Side chains at the interface of a DarP minibinder

The surface this binder covers on DarP, the dual-action ribosomal maturation protein of Gammaproteobacteria, is a long strip crossing several helices and their adjoining loops. It mixes nonpolar patches with acidic and basic side chains, and a 93-residue minibinder lays its two helices along it.

The target sequence is: MVRPRNVNRTKQKKETPDWEQEEFESRTDIKKAAQAVTDLGEQMSEYSPSTLKTFNLPDELLKAILLLKEMRNGPAIKRQKLYIGKYLRKNEDLITQIKQRLFEIEQKSKQQAVHFHRLEKWRDRLVSEGDEALNEFMALYTHADRTQLRQWIRNAQKEAEQNKPPKSYRAIFQYLKGLEW

The starting binder is: MSEKDKKKKYQKHWLEAKIEIKEDFLEFLLKGFEILVDLYNGNAKSAIRNKKGGKISEESKKLLKILAKAIQENRENIIKVIKEIQELQKKIQ

Predicted starting complex, target first:
């Protein structure tokens, strides 16, 4: 690496709340590592097309990166890297978007199992404990739809008593999965 | 159908519903694993290419370590969910 990209770190947000400051530190670690590795465009050219599509890049940039992946001629590769680099320098918001996506991928993998188990536990508690669990849940998650959950809980219990397929039991999990946590 | 037969049928349906949700989560984990491995391999190739004539940078090593840890944690979760599904399947038997 000839020289690091001169990313000016002077725009620090010292007023940031504690919870954003912790997220900022984690995001900074991934962002810093990505900046120090290689040209961002070259780095992305090594990802699969399916992974690249998850970055929601403008069509022009995506095509340019995919073309770079297939190039074998050294001078052509160099020219393509310069083009992609110029494109990114003209679109600084896009650089931020790309780095944010890398951060999200890494964070999502760390937290998803804990979240999944939390959803399973709540679903099972709601069905087995009924209103007691629902009251506790609503105290913690005030934006949830108490009426819909209560209906599903009662239906799930009725399904069990009537030996029916647990349709409402499944619906509770899907609702919790879509909820803001 | 006897009450015993009805209870066994209900228990099977309930276990299948639990398995179904865990299988959806397993699919999510497997897709996440694929993306993480793809990122790791891509960054490793780029780091090697850019070190021709030199060492892999410390920043590259740090990024690869972060991705490797995420891959290992994802793999551990995959194994755990598979075991949970297997335990539920035994109860259907």
């Amino acid at each position: 690496m000839v020289r690091p990209r001169n990313v000016n770190r002077t725009k620090q947000k010292k007023e940031t709340p504690d919870w954003e400051q912790e997220e900022f530190e984690s995001r900074t670690d991934i962002k810093k590592a990505a900046q120090a590795v290689t040209d961002l465009g070259e780095q992305m050219s090594e990802y699969s097309p399916s992974t690249l599509k998850t970055f929601n890049l403008p069509d022009e940039l995506l095509k340019a990166i995919l073309l770079l992946k297939e190039m074998r001629n050294g001078p052509a590769i160099k020219r393509q890297k310069l083009y992609i680099g110029k494109y990114l320098r003209k679109n600084e918001d896009l650089i931020t978007q790309i780095k944010q996506r890398l951060f999200e991928i890494e964070q999502k993998s760390k937290q998803q199992a804990v979240h999944f188990h939390r959803l399973e536990k709540w679903r099972d508690r709601l069905v087995s404990e009924g209103d007691e669990a629902l009251n506790e849940f609503m105290a913690l998650y005030t934006h949830a739809d108490r009426t819909q959950l209560r209906q599903w809980i009662r239906n799930a219990q009725k399904e069990a008593e009537q030996n029916k397929p647990p349709k409402s039991y499944r619906a509770i999990f899907q609702y919790l999965k879509g909820l803001e946590w | 159908m006897s009450e015993k037969d009805k209870k066994k049928k209900y228990q099977k349906h309930w276990l299948e519903a639990k398995i179904e949700i865990k299988e959806d989560f397993l699919e999510f984990l497997l897709k996440g694993f694929e993306i993480l491995v793809d990122l790791y391999n891509g960054n490793a190739k780029s780091a090697i290419r850019n070190k021709k004539g030199g060492k892999i940078s410390e920043e590259s090593k740090k990024l690869l370590k972060i991705l490797a840890k995420a891959i290992q944690e994802n793999r551990e979760n995959i194994i755990k969910v598979i075991k949970e599904i297997q335990e539920l399947q035994k109860k259907i038997q």

Every structure and outcome here is computed, and none has been tested at the bench. Each mutant makes substitutions in the incumbent, the best binder so far.

What happens with L39T + G42K? Binder Leu39 rests against target Tyr47, Leu102 and Ile105, while binder Gly42 grazes target Glu46 and Tyr47.

Prediction: Predicted binding is weaker, and the mutant cannot be placed reliably. Threonine may be too short and polar for the patch, or lysine too big for the space glycine leaves.

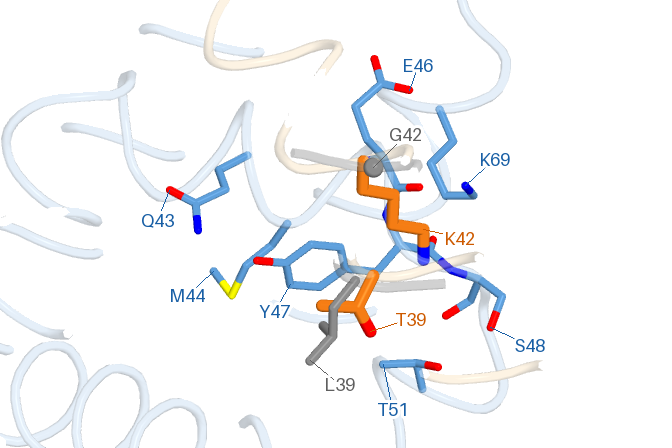
L39T + G42K, laid onto the earlier pose near target Glu46 and Tyr47, with old side chains gray, new ones orange and target residues blue. These views use one predicted model apiece and draw its polar contacts as dashes; the discussion ignores those that don't recur across predictions.

On the second helix, binder Lys62 forms a salt bridge with target Asp29, and binder Leu63 touches target Ala33. What does K62R + L63V do?

Prediction: Predicted affinity is lower, with no dependable pose. Both substitutions preserve chemical class, so shape may matter, as may valine's poorer fit to a helix.

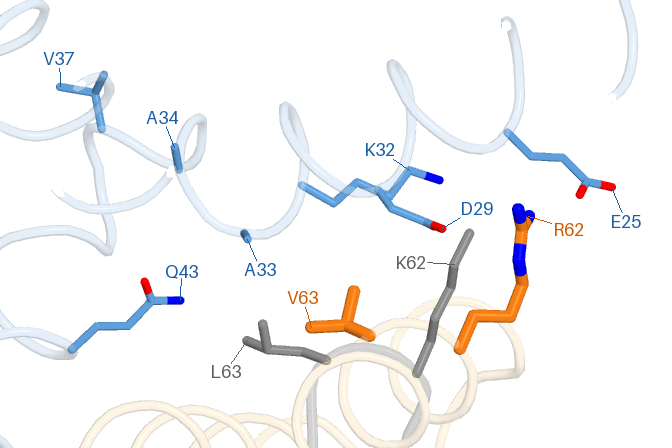
K62R + L63V, with target Asp29, Lys32 and Ala33.

Binder Phe25 lies against target Gln112, Ala113 and Phe116. How does F25L fare?

Prediction: Predicted binding is improved, and this mutant becomes the incumbent. Leucine keeps the same partners, and binder Ile21 now reaches target Glu120, although the second helix lets go of target Ile30 and Ala33. A smaller nonpolar side chain probably lets the first helix settle more comfortably.

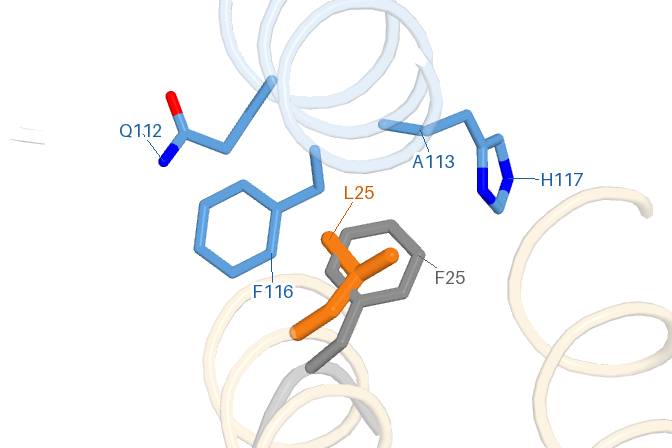
F25L, with target Gln112, Ala113 and Phe116.

What about Y10G + I66S? Binder Tyr10 leans on target Ala160 and Asn163, and binder Ile66 on target Glu106.

Prediction: Predicted affinity is much higher, and both substitutions are carried forward. Gly10 only brushes target Asn163, which binder Lys7 now meets. Binder Ser66 hydrogen bonds to target Glu106, binder Leu67 settles against that glutamate, and binder Ser46 hydrogen bonds to target Glu42. A hydroxyl plausibly suits the carboxylate better than isoleucine does, and removing the ring may ease crowding, but the credit cannot be divided.

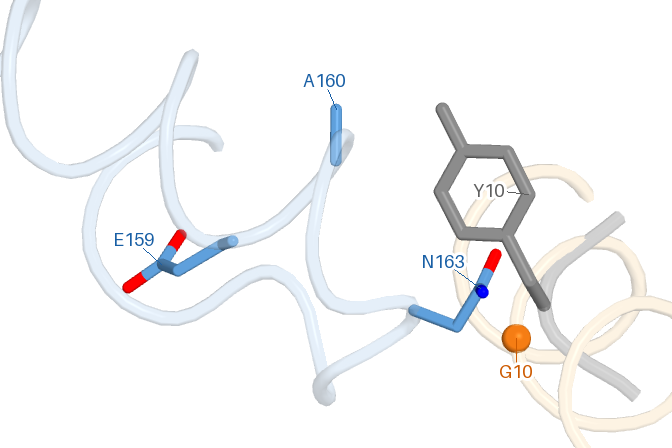
Y10G, with target Glu159, Ala160 and Asn163.

Binder Glu84 has no lasting contact with the target in the incumbent. What should we expect from E84I?

Prediction: Predicted binding is much weaker. Isoleucine finds no steady partner either, so the contacts do not explain the result.

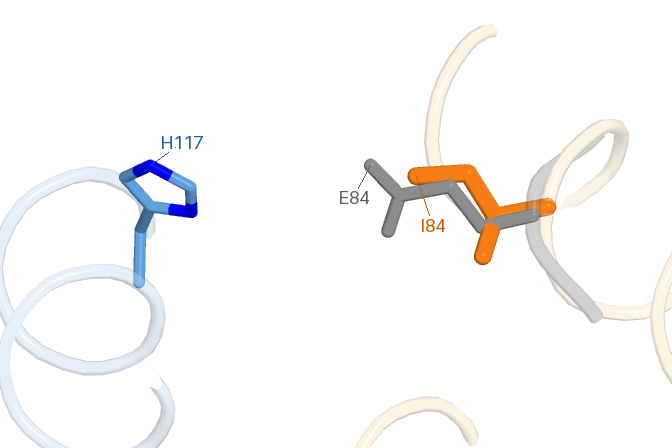
E84I, with target His117.

Binder Asp38 hydrogen bonds to the backbone and side chain of target Ser48 and to target Thr51. Binder Asn43 lies against target Tyr47 and hydrogen bonds to it. What follows from D38H + N43I?

Prediction: The pair is expected to reduce affinity sharply, and the binder's position becomes uncertain. Isoleucine's side chain cannot hydrogen bond, and histidine is unlikely to reproduce aspartate's geometry; either could be responsible.

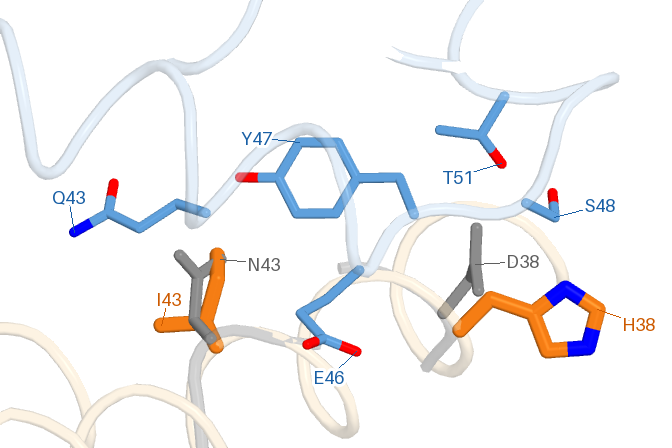
D38H + N43I, laid onto the earlier pose beside target Tyr47, Ser48 and Thr51.

How does the interface respond to E16Y + A17Y? Binder Glu16 skims target Arg170, while binder Ala17 sits against target Tyr169 and Arg170.

Prediction: Predicted affinity is far lower. Tyr16 has no steady partner. Tyr17 hydrogen bonds to target Arg123 and meets target Pro166 and Tyr169, but binder Trp14 loses target Glu159 and Ala160, and binder Lys7 loses target Asn163. Despite some new contacts farther along the helix, the added bulk seems to dislodge this end.

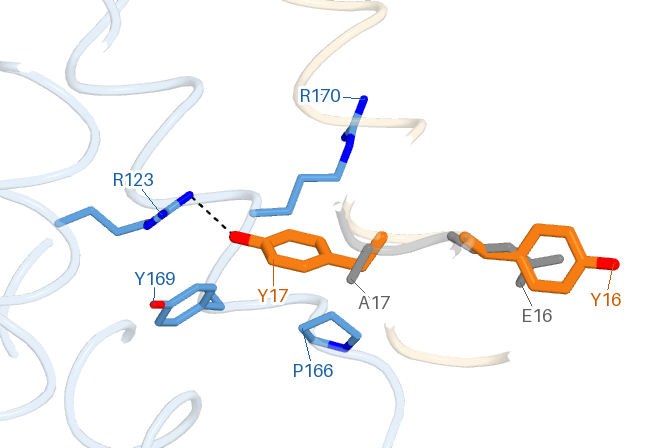
E16Y + A17Y, with the old binder laid onto the new pose, beside target Arg123, Pro166, Tyr169 and Arg170.

Binder Gly10 lightly touches target Asn163, and binder Ser66 hydrogen bonds to target Glu106. Where does G10E + S66N lead?

Prediction: Predicted binding is reduced. Glu10 rests on target Asn163, but binder Lys7 loses that contact, and binder Trp14 loses target Glu159 and its hydrogen bond to the backbone of target Lys164. Asn66 scarcely reaches target Glu106. Disturbance at either site could account for the drop.

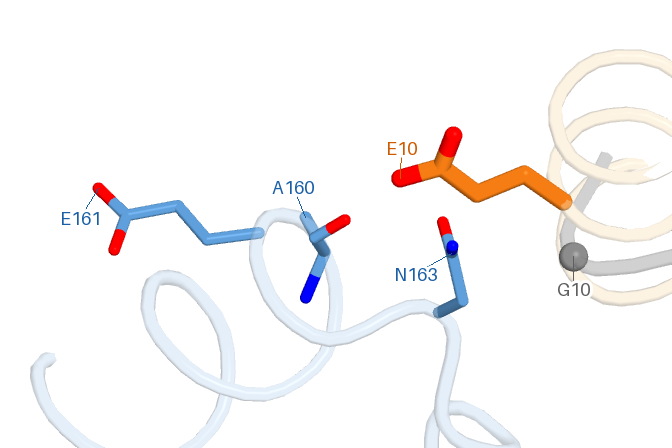
G10E, with target Ala160, Glu161 and Asn163.

What does K7Y + D38P bring? Binder Lys7 contacts target Asn163, and binder Asp38 bonds to target Ser48 and Thr51.

Prediction: It is predicted to diminish binding greatly, leaving no trustworthy pose. Proline lacks aspartate's hydrogen-bonding side chain and tends to bend helices, making it the likelier cause, though tyrosine may contribute.

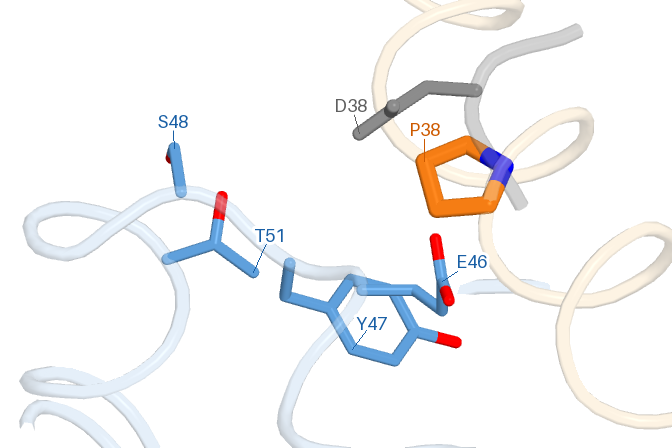
D38P, with target Tyr47, Ser48 and Thr51.

Binder Phe28 lies across target Lys108 and Gln112, and binder Asn50 hydrogen bonds to target Glu42. How does F28S + N50H compare?

Prediction: Predicted binding is essentially unchanged, and the incumbent stays. Ser28 only grazes target Gln112, while His50 hydrogen bonds to target Asp39 as well as Glu42. Binder Ile21, Ser46 and Asn74 lose contacts elsewhere. Gains and losses may cancel, or neither position may matter much.

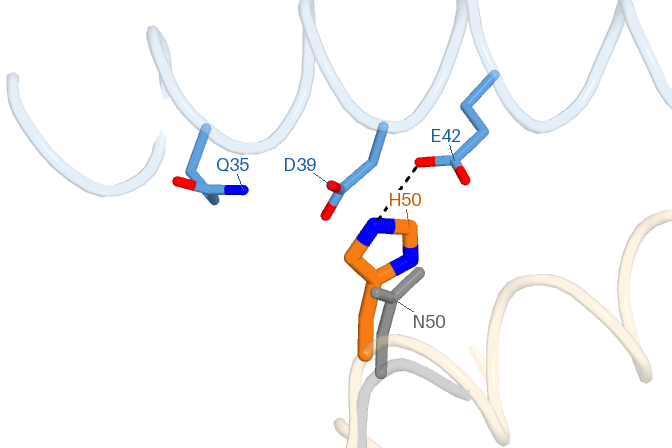
N50H, with target Gln35, Asp39 and Glu42.

And K22H + D38L? Binder Lys22 makes a salt bridge with target Glu120, and binder Asp38 has its bonds to target Ser48 and Thr51.

Prediction: Predicted affinity is much lower, and no clear placement emerges. Leucine approximates aspartate's shape without its polarity, and a mostly neutral histidine is a poor stand-in for lysine, so both polar interactions are probably lost.

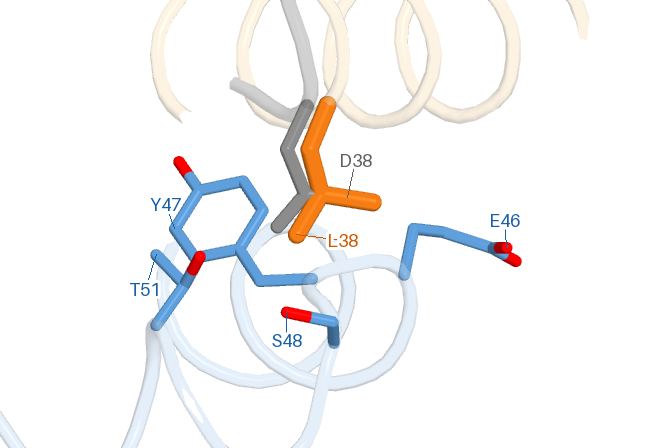
D38L, laid onto the earlier pose near target Tyr47, Ser48 and Thr51.

Binder Gly10 brushes target Asn163, while binder Arg49 forms salt bridges with target Glu42 and Glu46. What is the effect of G10F + R49K?

Prediction: The mutant's predicted binding is weaker. Phe10 spreads over target Asn163, Lys164 and Pro165, but binder His13 loses that proline. Lys49 keeps the salt bridges. Designs with tyrosine, glutamate or phenylalanine at binder position 10 all trail the glycine design, suggesting that this loop prefers room, although each comparison includes a second substitution.

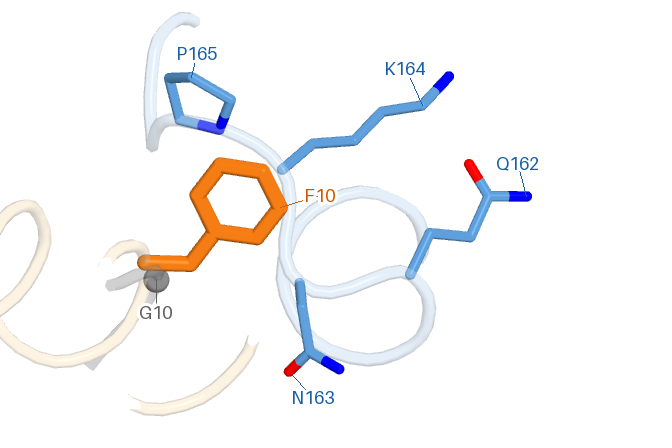
G10F, with target Asn163, Lys164 and Pro165.

What comes of A17F + G42Y? Binder Ala17 nestles against target Tyr169 and Arg170, and binder Gly42 just reaches target Glu46 and Tyr47.

Prediction: Predicted binding is greatly reduced, and the complex has no reliable arrangement. Both substitutions put rings where very small residues face the target, so crowding is a reasonable guess.

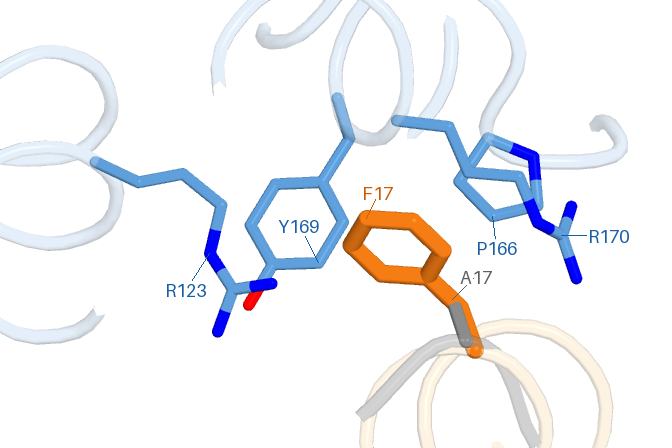
A17F, laid onto the earlier pose beside target Pro166, Tyr169 and Arg170.

Binder Glu84 still has no steady partner on the target. What does E84Y do?

Prediction: This substitution is expected to reduce affinity, though less than isoleucine does. Tyrosine makes no lasting contact, so again the interface offers no explanation. Glutamate might help through the binder's own fold or overall charge.

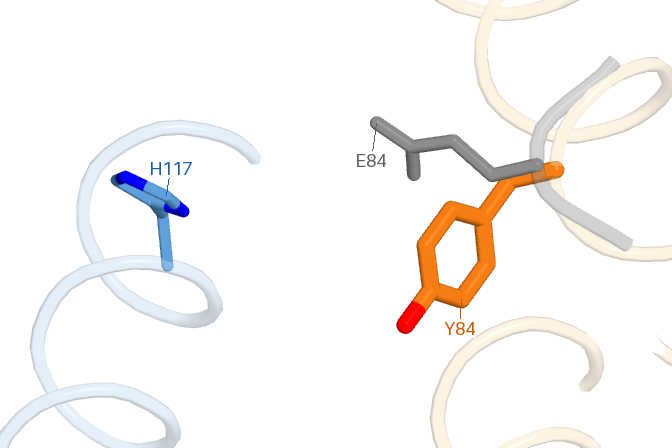
E84Y, with target His117.

Binder Lys7 rests on target Asn163, and binder Glu20 forms a salt bridge with target Arg170. How does K7S + E20Y turn out?

Prediction: Predicted binding is far weaker. Each new side chain makes only glancing contact with the old partner. Losing the charge pair with target Arg170 is a plausible cause, but its effect cannot be separated from that of shortening the lysine.

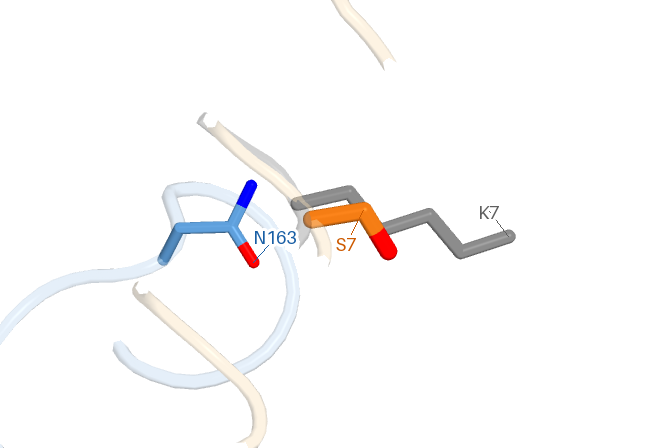
K7S, with target Asn163.

What happens with D38M alone, at the binder aspartate that bonds to target Ser48 and Thr51?

Prediction: Predicted affinity is far lower, and the pose is uncertain. Here the loss belongs to this position alone. With the histidine, proline and leucine mutants, it suggests that the target's backbone amide and hydroxyls need a compact hydrogen-bond acceptor.

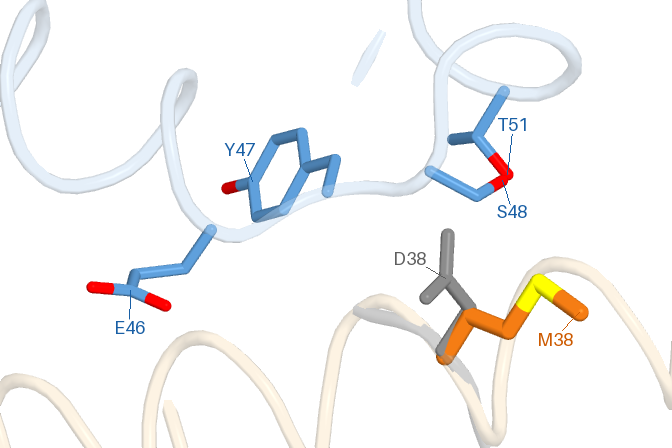
D38M, laid onto the earlier pose near target Tyr47, Ser48 and Thr51.

Binder Leu39 sits among target Tyr47, Thr51, Leu102 and Ile105, and binder Leu67 touches target Glu106. What of L39F + L67F?

Prediction: The pair is predicted to diminish binding markedly. Phe39 meets target Phe55 and Leu102 but gives up leucine's other partners, and Phe67 merely skims target Leu102. Binder Leu29, Leu36 and Ser46 also lose contacts. The rings may prop the helices away from the surface.

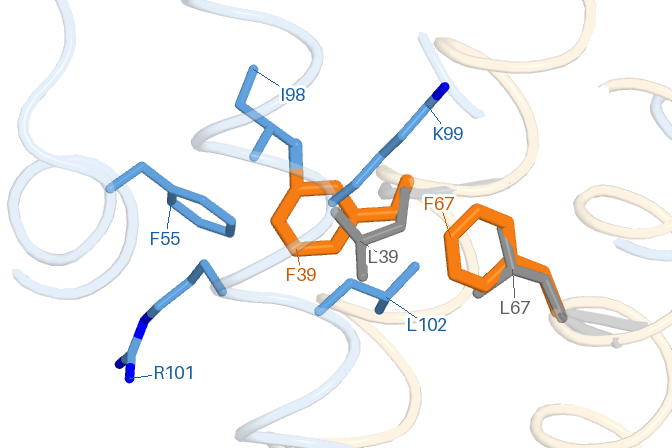
L39F + L67F, with the old binder laid onto the new pose, near target Phe55 and Leu102.

Binder Ala17 contacts target Tyr169 and Arg170, while binder Gly32 hardly reaches target Ser109. How does A17E + G32Y fare?

Prediction: Predicted binding is stronger, and this mutant becomes the incumbent. Glu17 lies along target Pro166, Tyr169 and Arg170 and forms a salt bridge with the arginine. Tyr32 covers target Ile105 and Lys108. A flexible acid may fit where rigid rings do not, and the tyrosine may fill a gap, but neither is tested alone.

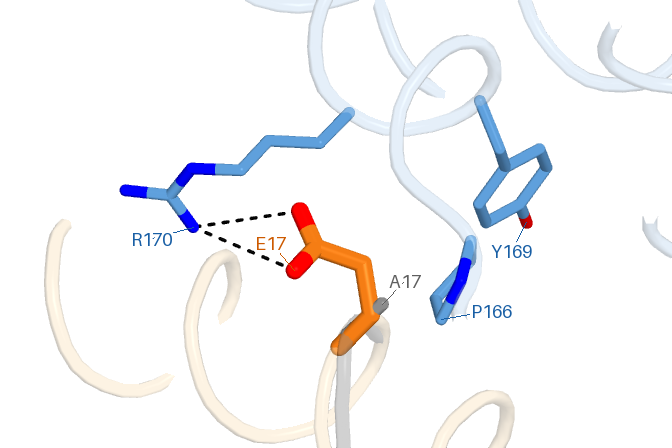
A17E, with target Pro166, Tyr169 and Arg170.

That mutant is the best design overall. It carries Y10G + A17E + F25L + G32Y + I66S, and its predicted affinity is far higher than the starting binder's, with a confidently modelled interface.

Its sequence is: MSEKDKKKKGQKHWLEEKIEIKEDLLEFLLKYFEILVDLYNGNAKSAIRNKKGGKISEESKKLLKSLAKAIQENRENIIKVIKEIQELQKKIQ

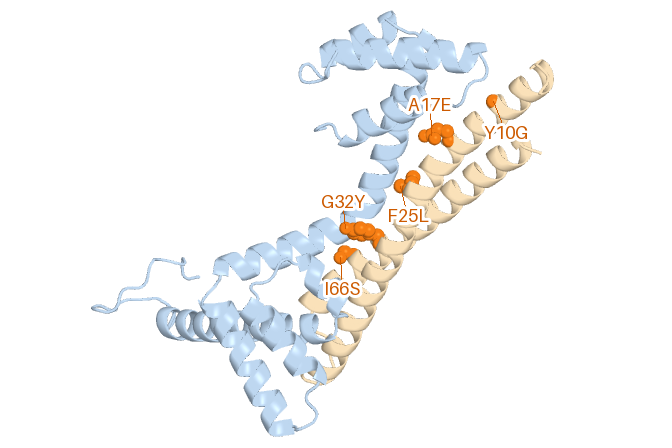
The whole final complex, with the target pale blue, the binder pale orange and side chains that differ from the start as orange spheres.

So what does DarP want from a binder? The predictions favor a long first helix that carries most of the interface. The clearest preferences are aspartate at binder position 38, facing target Ser48 and Thr51, and leucine over phenylalanine at 25, facing target Phe116. They also favor keeping binder Glu84, for reasons the contacts do not reveal.

Paired substitutions give more tentative advice. They favor a medium-sized leucine at binder position 39, acids at 17 and 20 facing target Arg170, tyrosine at 32 over target Ile105, glycine at 10, and serine at 66 beside target Glu106. Binder Trp14 and Ile21 supply nonpolar contact but are never varied, while binder Lys22 and Arg49 pair with target glutamates.

The predictions argue against aromatic rings at binder positions 10 and 17, large side chains at 42, and the loss of the acids at 20, 38 or 84. Added bulk appears to suit this surface only where it leaves the neighboring contacts in place.